User: The target is the DUF5666 domain-containing protein from an unclassified Shewanella.

Target sequence: MKKLIKNTAIIITSSLIYLSSSAIAAEIEGVISSVDNQQQTIEIHNTKLLVDNRTRIENSRMNFSDLRPGMYVEVDYIYLNNKLVATEIDLDD

Starting antibody Fv, numbered sequentially along each chain: VH: EVQLVESGGGLVQPGGSLRLSCAASGYTFTDYFINWVRQAPGKGLEWVGWIYPLAAVSTYAADFKRRFTFSLDTSKSTAYLQMNSLRAEDTAVYYCAKEPDPDSPFGSYLDVWGQGTLVTVSS VL: DIQLTQSPSSLSASVGDRVTITCSASQDVRNALNWYQQKPGKAPKVLIYFADTLESGVPSRFSGSGSGTDFTLTISSLQPEDFATYYCQQSFSFPPTFGQGTKVEIK

Co-folded model of the target and the binder:
Amino acid sequence: MKKLIKNTAIIITSSLIYLSSSAIAAEIEGVISSVDNQQQTIEIHNTKLLVDNRTRIENSRMNFSDLRPGMYVEVDYIYLNNKLVATEIDLDD
Amino acid sequence: EVQLVESGGGLVQPGGSLRLSCAASGYTFTDYFINWVRQAPGKGLEWVGWIYPLAAVSTYAADFKRRFTFSLDTSKSTAYLQMNSLRAEDTAVYYCAKEPDPDSPFGSYLDVWGQGTLVTVSS
Amino acid sequence: DIQLTQSPSSLSASVGDRVTITCSASQDVRNALNWYQQKPGKAPKVLIYFADTLESGVPSRFSGSGSGTDFTLTISSLQPEDFATYYCQQSFSFPPTFGQGTKVEIK
Repeated sequence: MKKLIKNTAIIITSSLIYLSSSAIAAEIEGVISSVDNQQQTIEIHNTKLLVDNRTRIENSRMNFSDLRPGMYVEVDYIYLNNKLVATEIDLDD
Repeated sequence: EVQLVESGGGLVQPGGSLRLSCAASGYTFTDYFINWVRQAPGKGLEWVGWIYPLAAVSTYAADFKRRFTFSLDTSKSTAYLQMNSLRAEDTAVYYCAKEPDPDSPFGSYLDVWGQGTLVTVSS
Repeated sequence: DIQLTQSPSSLSASVGDRVTITCSASQDVRNALNWYQQKPGKAPKVLIYFADTLESGVPSRFSGSGSGTDFTLTISSLQPEDFATYYCQQSFSFPPTFGQGTKVEIK
């Protein structure tokens, strides 16, 4: 399947891709360490993720302006032209 | 030249189904989001959803998520919109539209649109 | 969802007039506000993205301004080919939403 964590080149399968990898689509879970208001990014485990109109947050109940450092989140994202774009963010209390 | 061409529109009875196609050319199909937007006659624009072909990930506006399904044939550079349980209020011109390169920190806009295909849901 | 309200809903103007269309968002959308032109029987065409950036090939008489909740599309000298309906669209928050449109008619 396609569950990869970009900050660590971790291969879930028995294939060879420990040497270098990029996730086309993946999931990351953790505490938001920072929020960049100008760039519209959140940071989890030193991974910056863009949050915009492509990103459904809490089943459309929140937007980027509601995200704060310290929140524990599960983020689905895609790799798009050298950027990571969040597609779904769920708060995990 | 980047082009998107919709097809598959037509007349269908309420409760029926219809599959629309969006054929892309002139760019690398898998690299860009495809959005679907509809416009009822004499009305404004309504976002239906997007699909990202490379990852086959898609999202729908809440009103459509149970009746509309996106799919792909990447060998034909084509996206599909399957519409089921159609209602009179689904009568609209359906557009597919492409997002540009994601150089923006604030999401994206729709830089190339197809010409649209008309779906009429009527008895 | 973020509502976008355009004003006016329609207007008539003469060739050469300065035309101003506004778009008010129900919530802060930063600069993530785009403008589209749609002529009768045609698909929309992007004019301005991210509030004030002119799309390539769009005449310089079109300009955009604003941030936050209040945005303006300006046509500095209206031309006959500018007869169209104009839509704003926010790209800050899911789901993307459109204004109801402003129809511009040439006298």

All structures and outcomes here are computed predictions, not laboratory measurements.

With H: and L: marking the antibody's heavy and light chains, and target residues unprefixed, what does H:T59E/H:F106K/L:F94N do?

Expert: H:T59 grazes R56, H:F106 rests on Q40, and L:F94 lies against N53, T55 and R56. Predicted affinity falls sharply, and no reliable pose emerges. Losing two aromatic surfaces is a plausible cause, though the changes cannot be separated.

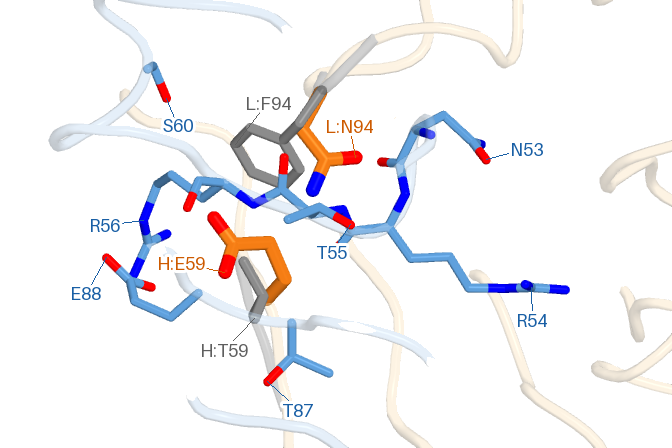
L:F94N and H:T59E are overlaid on the earlier pose near N53, T55 and R56, with old side chains gray, new ones orange and target residues blue. Only one of the repeated predictions is pictured each time, with dashes for its possible hydrogen bonds; the text counts only contacts that most of the models share.

User: What about L:Q27K/L:R30K/L:F94R?

Expert: L:Q27 hydrogen-bonds to N63 and L:R30 to N37, while L:F94 covers N53, T55 and R56. This candidate is predicted to diminish binding greatly, leaving its placement uncertain. An arginine near R54 and R56 may be repelled where the neutral ring fits.

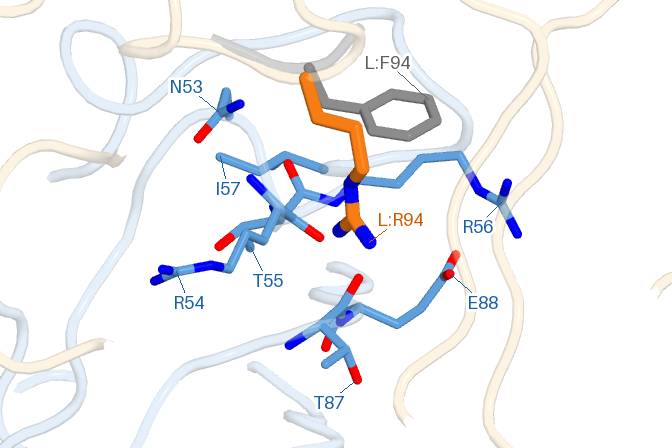
L:F94R is overlaid on the earlier pose beside N53, R54 and R56.

User: How does H:P102Q/H:P105Y/L:R30Q fare?

Expert: H:P102 sits against L80 and N81, H:P105 meets Q39, and L:R30 bonds to N37. Predicted affinity falls steeply, with no dependable pose. Prolines restrict the backbone, so replacing two may loosen CDR-H3.

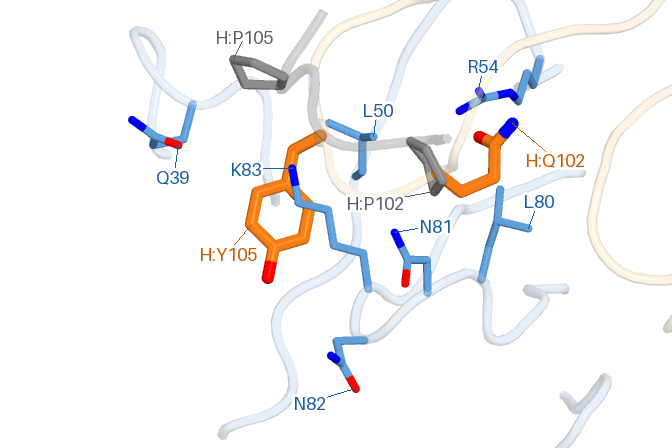
H:P105Y and H:P102Q are placed on the earlier pose with Q39, L80 and N81.

User: And L:P96Y alone?

Expert: L:P96 only brushes N53. This single change is predicted to diminish binding severely. The complex cannot be placed confidently, but tyrosine may crowd N53 or reshape CDR-L3.

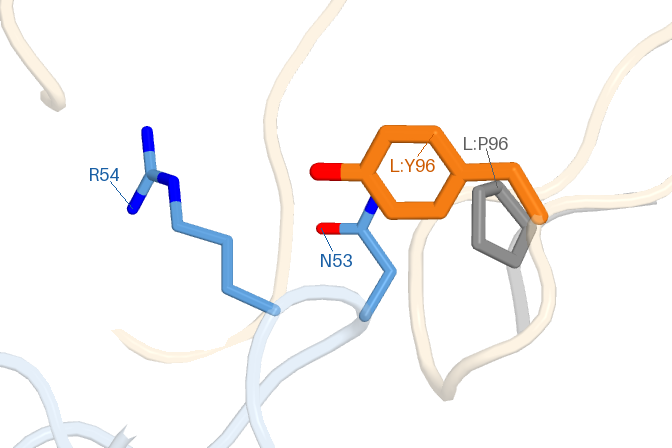
L:P96Y is superimposed on the earlier pose near N53 and R54.

User: What happens with H:F33I/L:R30Y?

Expert: H:F33 presses against R54, I78 and L80, and L:R30 bonds to N37. Predicted affinity falls far below the running best, without a trustworthy pose. Isoleucine may fail to span the patch the ring covers, although the tyrosine could also contribute.

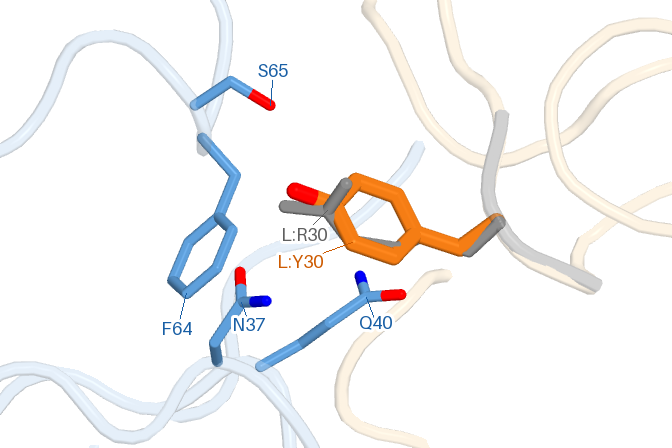
L:R30Y is shown on the earlier pose with N37, Q40, F64 and S65.

User: What does H:D103L/H:F106Q do?

Expert: H:D103 skims N81 and K83, and H:F106 rests on Q40. Predicted affinity is about unchanged, so the starting design remains the running best. H:L103 nestles against L80, N81 and V85, and H:A55 reaches I24, while H:Q106 has no lasting contact. The new hydrophobic packing may offset the lost ring.

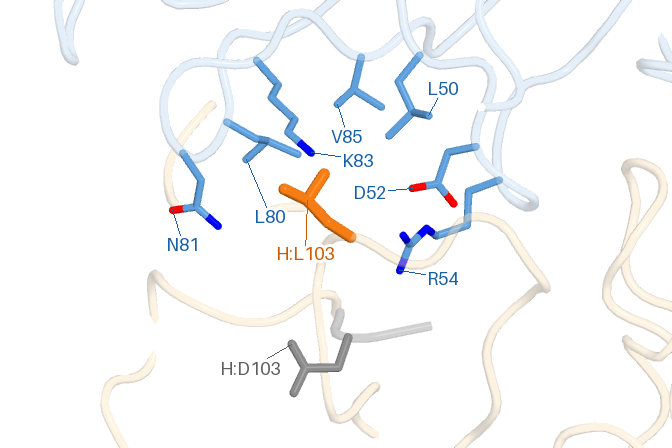
H:D103L appears near L80, N81 and V85, with the old binder overlaid on the new pose.

User: What about L:S93A?

Expert: L:S93 lightly touches D52, N53 and N63. Predicted affinity rises, making this the running best. Alanine keeps the same faint contacts, so they do not explain the gain. Perhaps the serine hydroxyl sheds water there without finding a good partner.

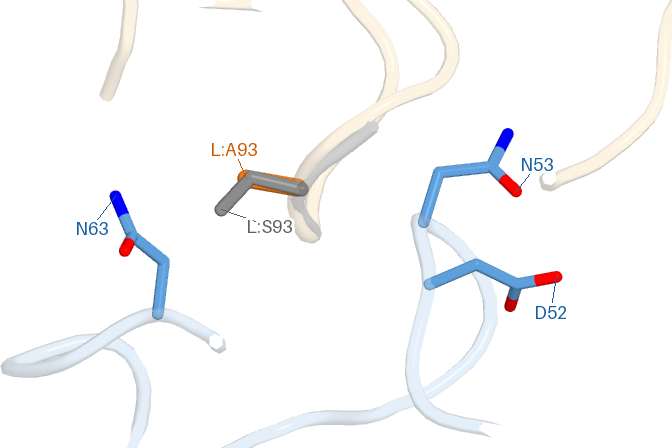
L:S93A is shown with D52, N53 and N63.

User: On that background, how does H:S104E/L:N31K do?

Expert: H:S104 grazes K83, and L:N31 has no persistent contact. The pair is predicted to boost binding, and both changes carry forward. H:E104 makes a backbone hydrogen bond with K83, L:K31 stays off the target, and L:R30 trades its bond to N37's backbone for one to S65. Glutamate may suit the nearby lysine's charge, but neither change is tested alone.

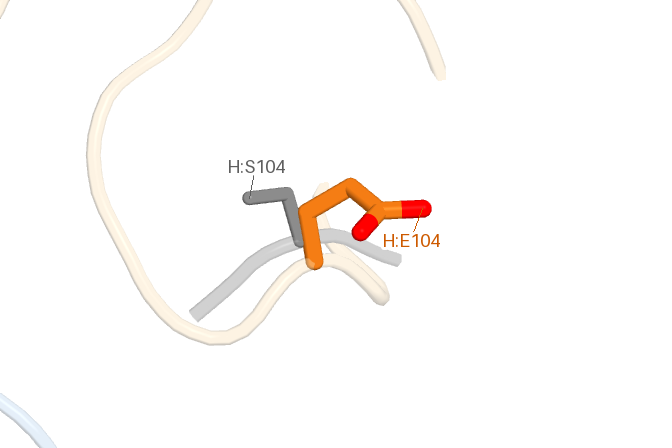
H:S104E is shown with no target residue close enough to draw.

User: What comes of H:W50Y/L:V29I/L:R30N?

Expert: H:W50 lies against R54 and T87, L:V29 makes no stable contact, and L:R30 bonds to S65. Predicted affinity falls sharply. The antibody adopts a different pose, with H:Y50 against R68 and bonded to P69's backbone, and L:N30 bonded to D36. The smaller ring may no longer anchor the original arrangement.

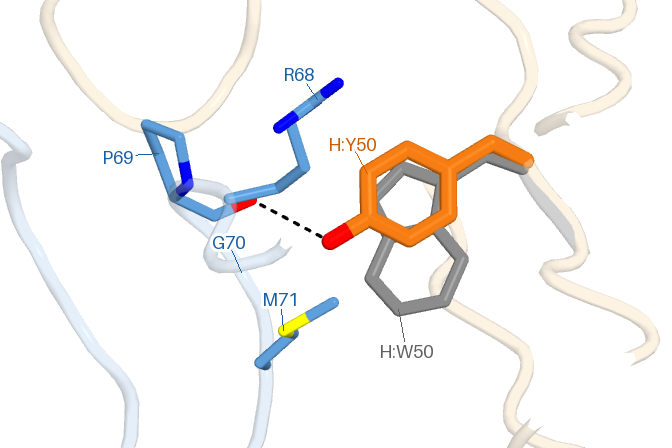
H:W50Y appears near R68 and P69, with the old binder overlaid on the new pose.

User: And H:D31S/H:W50Y?

Expert: H:D31 brushes L80, while H:W50 covers R54 and T87. The combination is predicted to diminish binding greatly and yields no reliable pose. Two large losses now share H:W50Y, suggesting that tryptophan's broad face matters here.

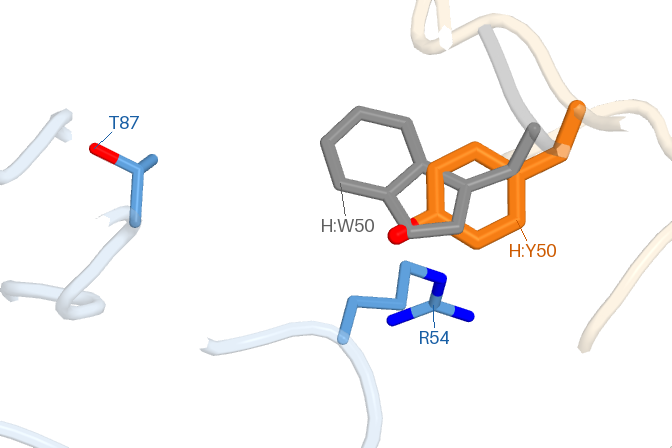
H:W50Y is shown beside R54 and T87.

User: How about H:L54G/L:V29I/L:R30N?

Expert: H:L54 leans on I24, L:V29 has no regular partner on the target, and L:R30 bonds to S65. Predicted affinity rises, and all three changes enter the running best. H:G54 just reaches A23, L:I29 stays off the target, and L:N30 skims N37 and Q40. Elsewhere, H:Y52 meets A23 but loses a bond to Y79's backbone, H:F106 meets L50, and L:F92 gains a backbone hydrogen bond with Q40.

Smaller side chains at the rim may let their neighbours settle. The result also casts further suspicion on H:W50Y, which accompanies the same light-chain changes in an earlier candidate.

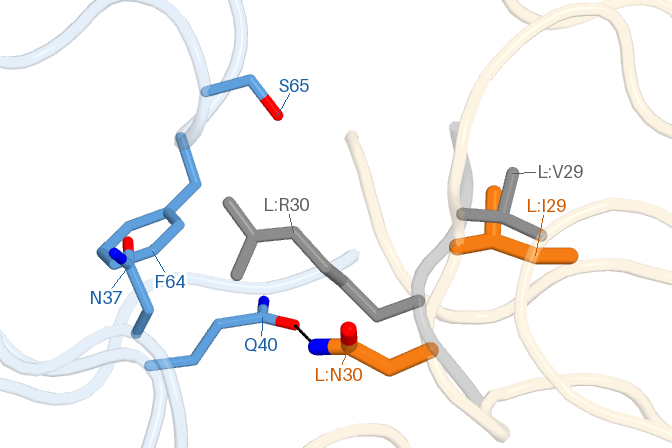
L:R30N and L:V29I are shown with N37, Q40, F64 and S65.

User: What does H:G54Y/H:S108Q do?

Expert: H:G54 grazes A23, and H:S108 lightly touches N53 and R54. Predicted affinity falls a long way, and the pose is unresolved. Both changes add bulk, so crowding at either site is plausible.

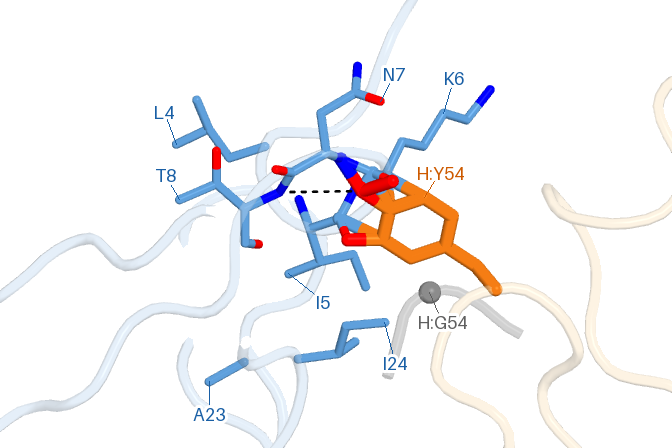
H:G54Y is shown with target residues including K6, A23 and I24.

User: What about H:T30Q/H:F33Q/L:F94Q?

Expert: H:T30 has no lasting contact, H:F33 covers R54, I78 and L80, and L:F94 covers N53, T55 and R56. These changes are predicted to diminish binding severely, with no convincing pose. Flexible, polar glutamines probably replace the flat rings poorly.

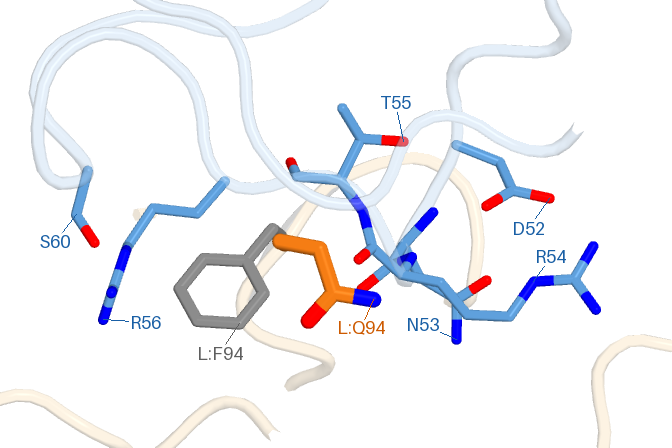
L:F94Q is overlaid on the earlier pose near N53, T55 and R56.

User: How does H:D31M/H:E99W/H:P102E fare?

Expert: H:D31 skims S21 and L80, H:E99 forms a salt bridge with R54, and H:P102 now only brushes K83. Predicted affinity falls steeply, leaving no dependable structure. A likely cause is exchanging R54's charge partner for a bulky neutral ring, though that change is not isolated.

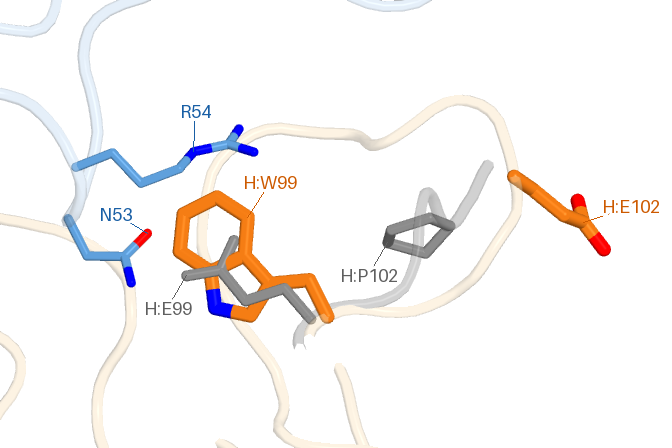
H:P102E and H:E99W are placed on the earlier pose with N53 and R54.

User: And H:G107A/L:S91I?

Expert: H:G107 grazes D52, while L:S91 sits against N53, their backbones hydrogen-bonded. There is a large fall in predicted affinity, and the placement is uncertain. Larger side chains may keep the backbones from approaching closely.

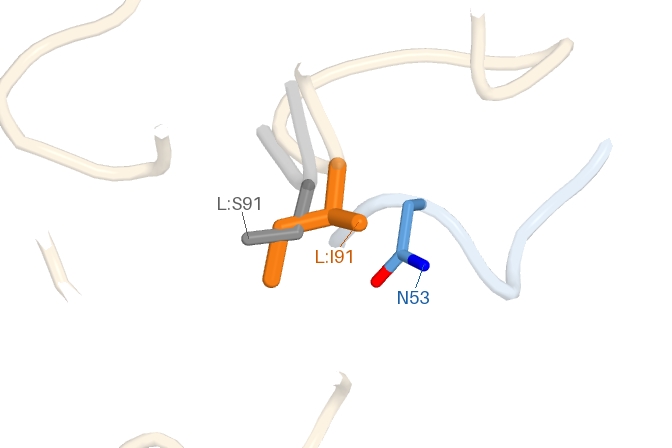
L:S91I is superimposed on the earlier pose beside N53.

User: What happens with H:G54L/L:A93S?

Expert: H:G54 brushes A23, and L:A93 now rests against N63. Restoring these two starting residues is predicted to diminish binding, so the running best stands. H:L54 finds no stable contact, L:S93 only skims D52, N53 and N63, and H:Y52 leaves A23 and regains its bond to Y79's backbone. This fits the earlier gains without separating the two positions.

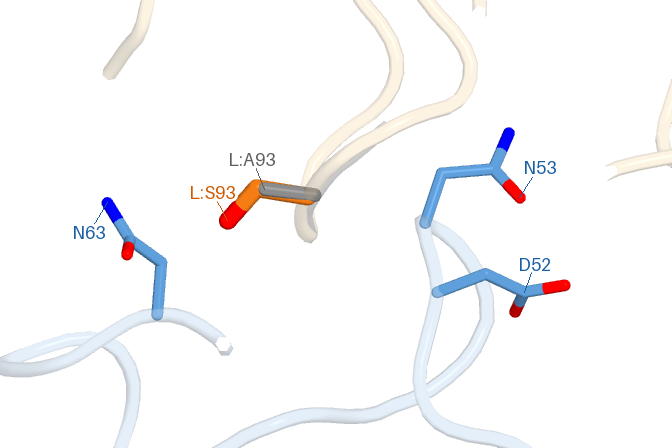
L:A93S is shown with D52, N53 and N63.

User: What does H:S58T/H:P100N/L:E55Q do?

Expert: None of the three old residues consistently touches the target. The candidate is predicted to boost binding and becomes the running best. The new residues also lack steady contacts, but H:P102 gains packing against N81 and a backbone hydrogen bond with K83, while H:F106 leaves L50. The effect seems indirect, perhaps through a shift in CDR-H3.

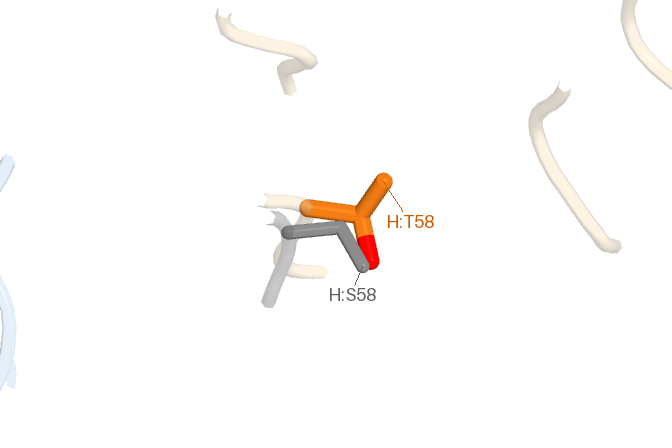
H:S58T is shown with no target residue near enough to draw.

User: Which design is best overall?

Expert: It is this latest candidate, which carries H:L54G/H:S58T/H:P100N/H:S104E and L:V29I/L:R30N/L:N31K/L:E55Q/L:S93A. Its predicted affinity rises far above the start, and its interface is modelled with confidence.

Final sequence: VH: EVQLVESGGGLVQPGGSLRLSCAASGYTFTDYFINWVRQAPGKGLEWVGWIYPGAAVTTYAADFKRRFTFSLDTSKSTAYLQMNSLRAEDTAVYYCAKENDPDEPFGSYLDVWGQGTLVTVSS VL: DIQLTQSPSSLSASVGDRVTITCSASQDINKALNWYQQKPGKAPKVLIYFADTLQSGVPSRFSGSGSGTDFTLTISSLQPEDFATYYCQQSFAFPPTFGQGTKVEIK

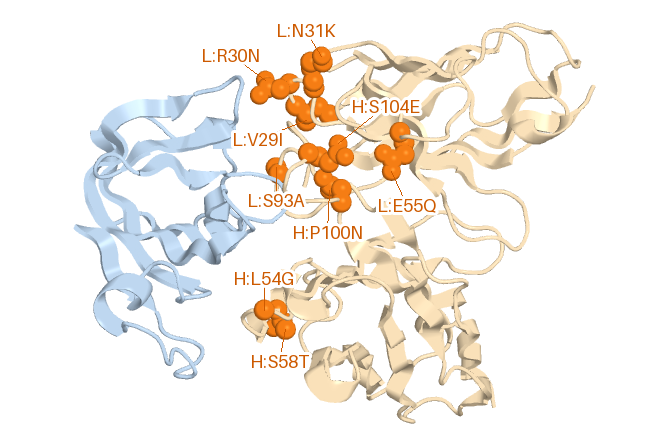
The whole final complex shows the target in pale blue and the binder in pale orange, with side chains that differ from the start as orange spheres.

User: What does this target want from a binder?

Expert: The predictions favor surrounding R54 with an acid, H:E99, and two aromatic rings, H:F33 and H:W50. H:F33 and H:Y52 also cover the hydrophobic I78 and L80, while H:P102, H:D103 and H:E104 supply hydrogen bonds at N81 and K83.

On the light chain, they favor compact residues against N53, namely L:S91 and L:P96, with phenylalanines alongside: L:F92 on Q40 and F64, and L:F94 on N53, T55 and R56. Beside N63, L:A93 is preferred to serine, and the amides L:Q27 and L:N30 bond to N63 and N37's backbone, respectively.

They disfavor added bulk near N53 and R54, replacing the rings of H:F33, H:W50 or L:F94, and removing the salt bridge. Only L:S93A and L:P96Y are tested singly, so the other preferences are inferred from combined changes and modelled contacts.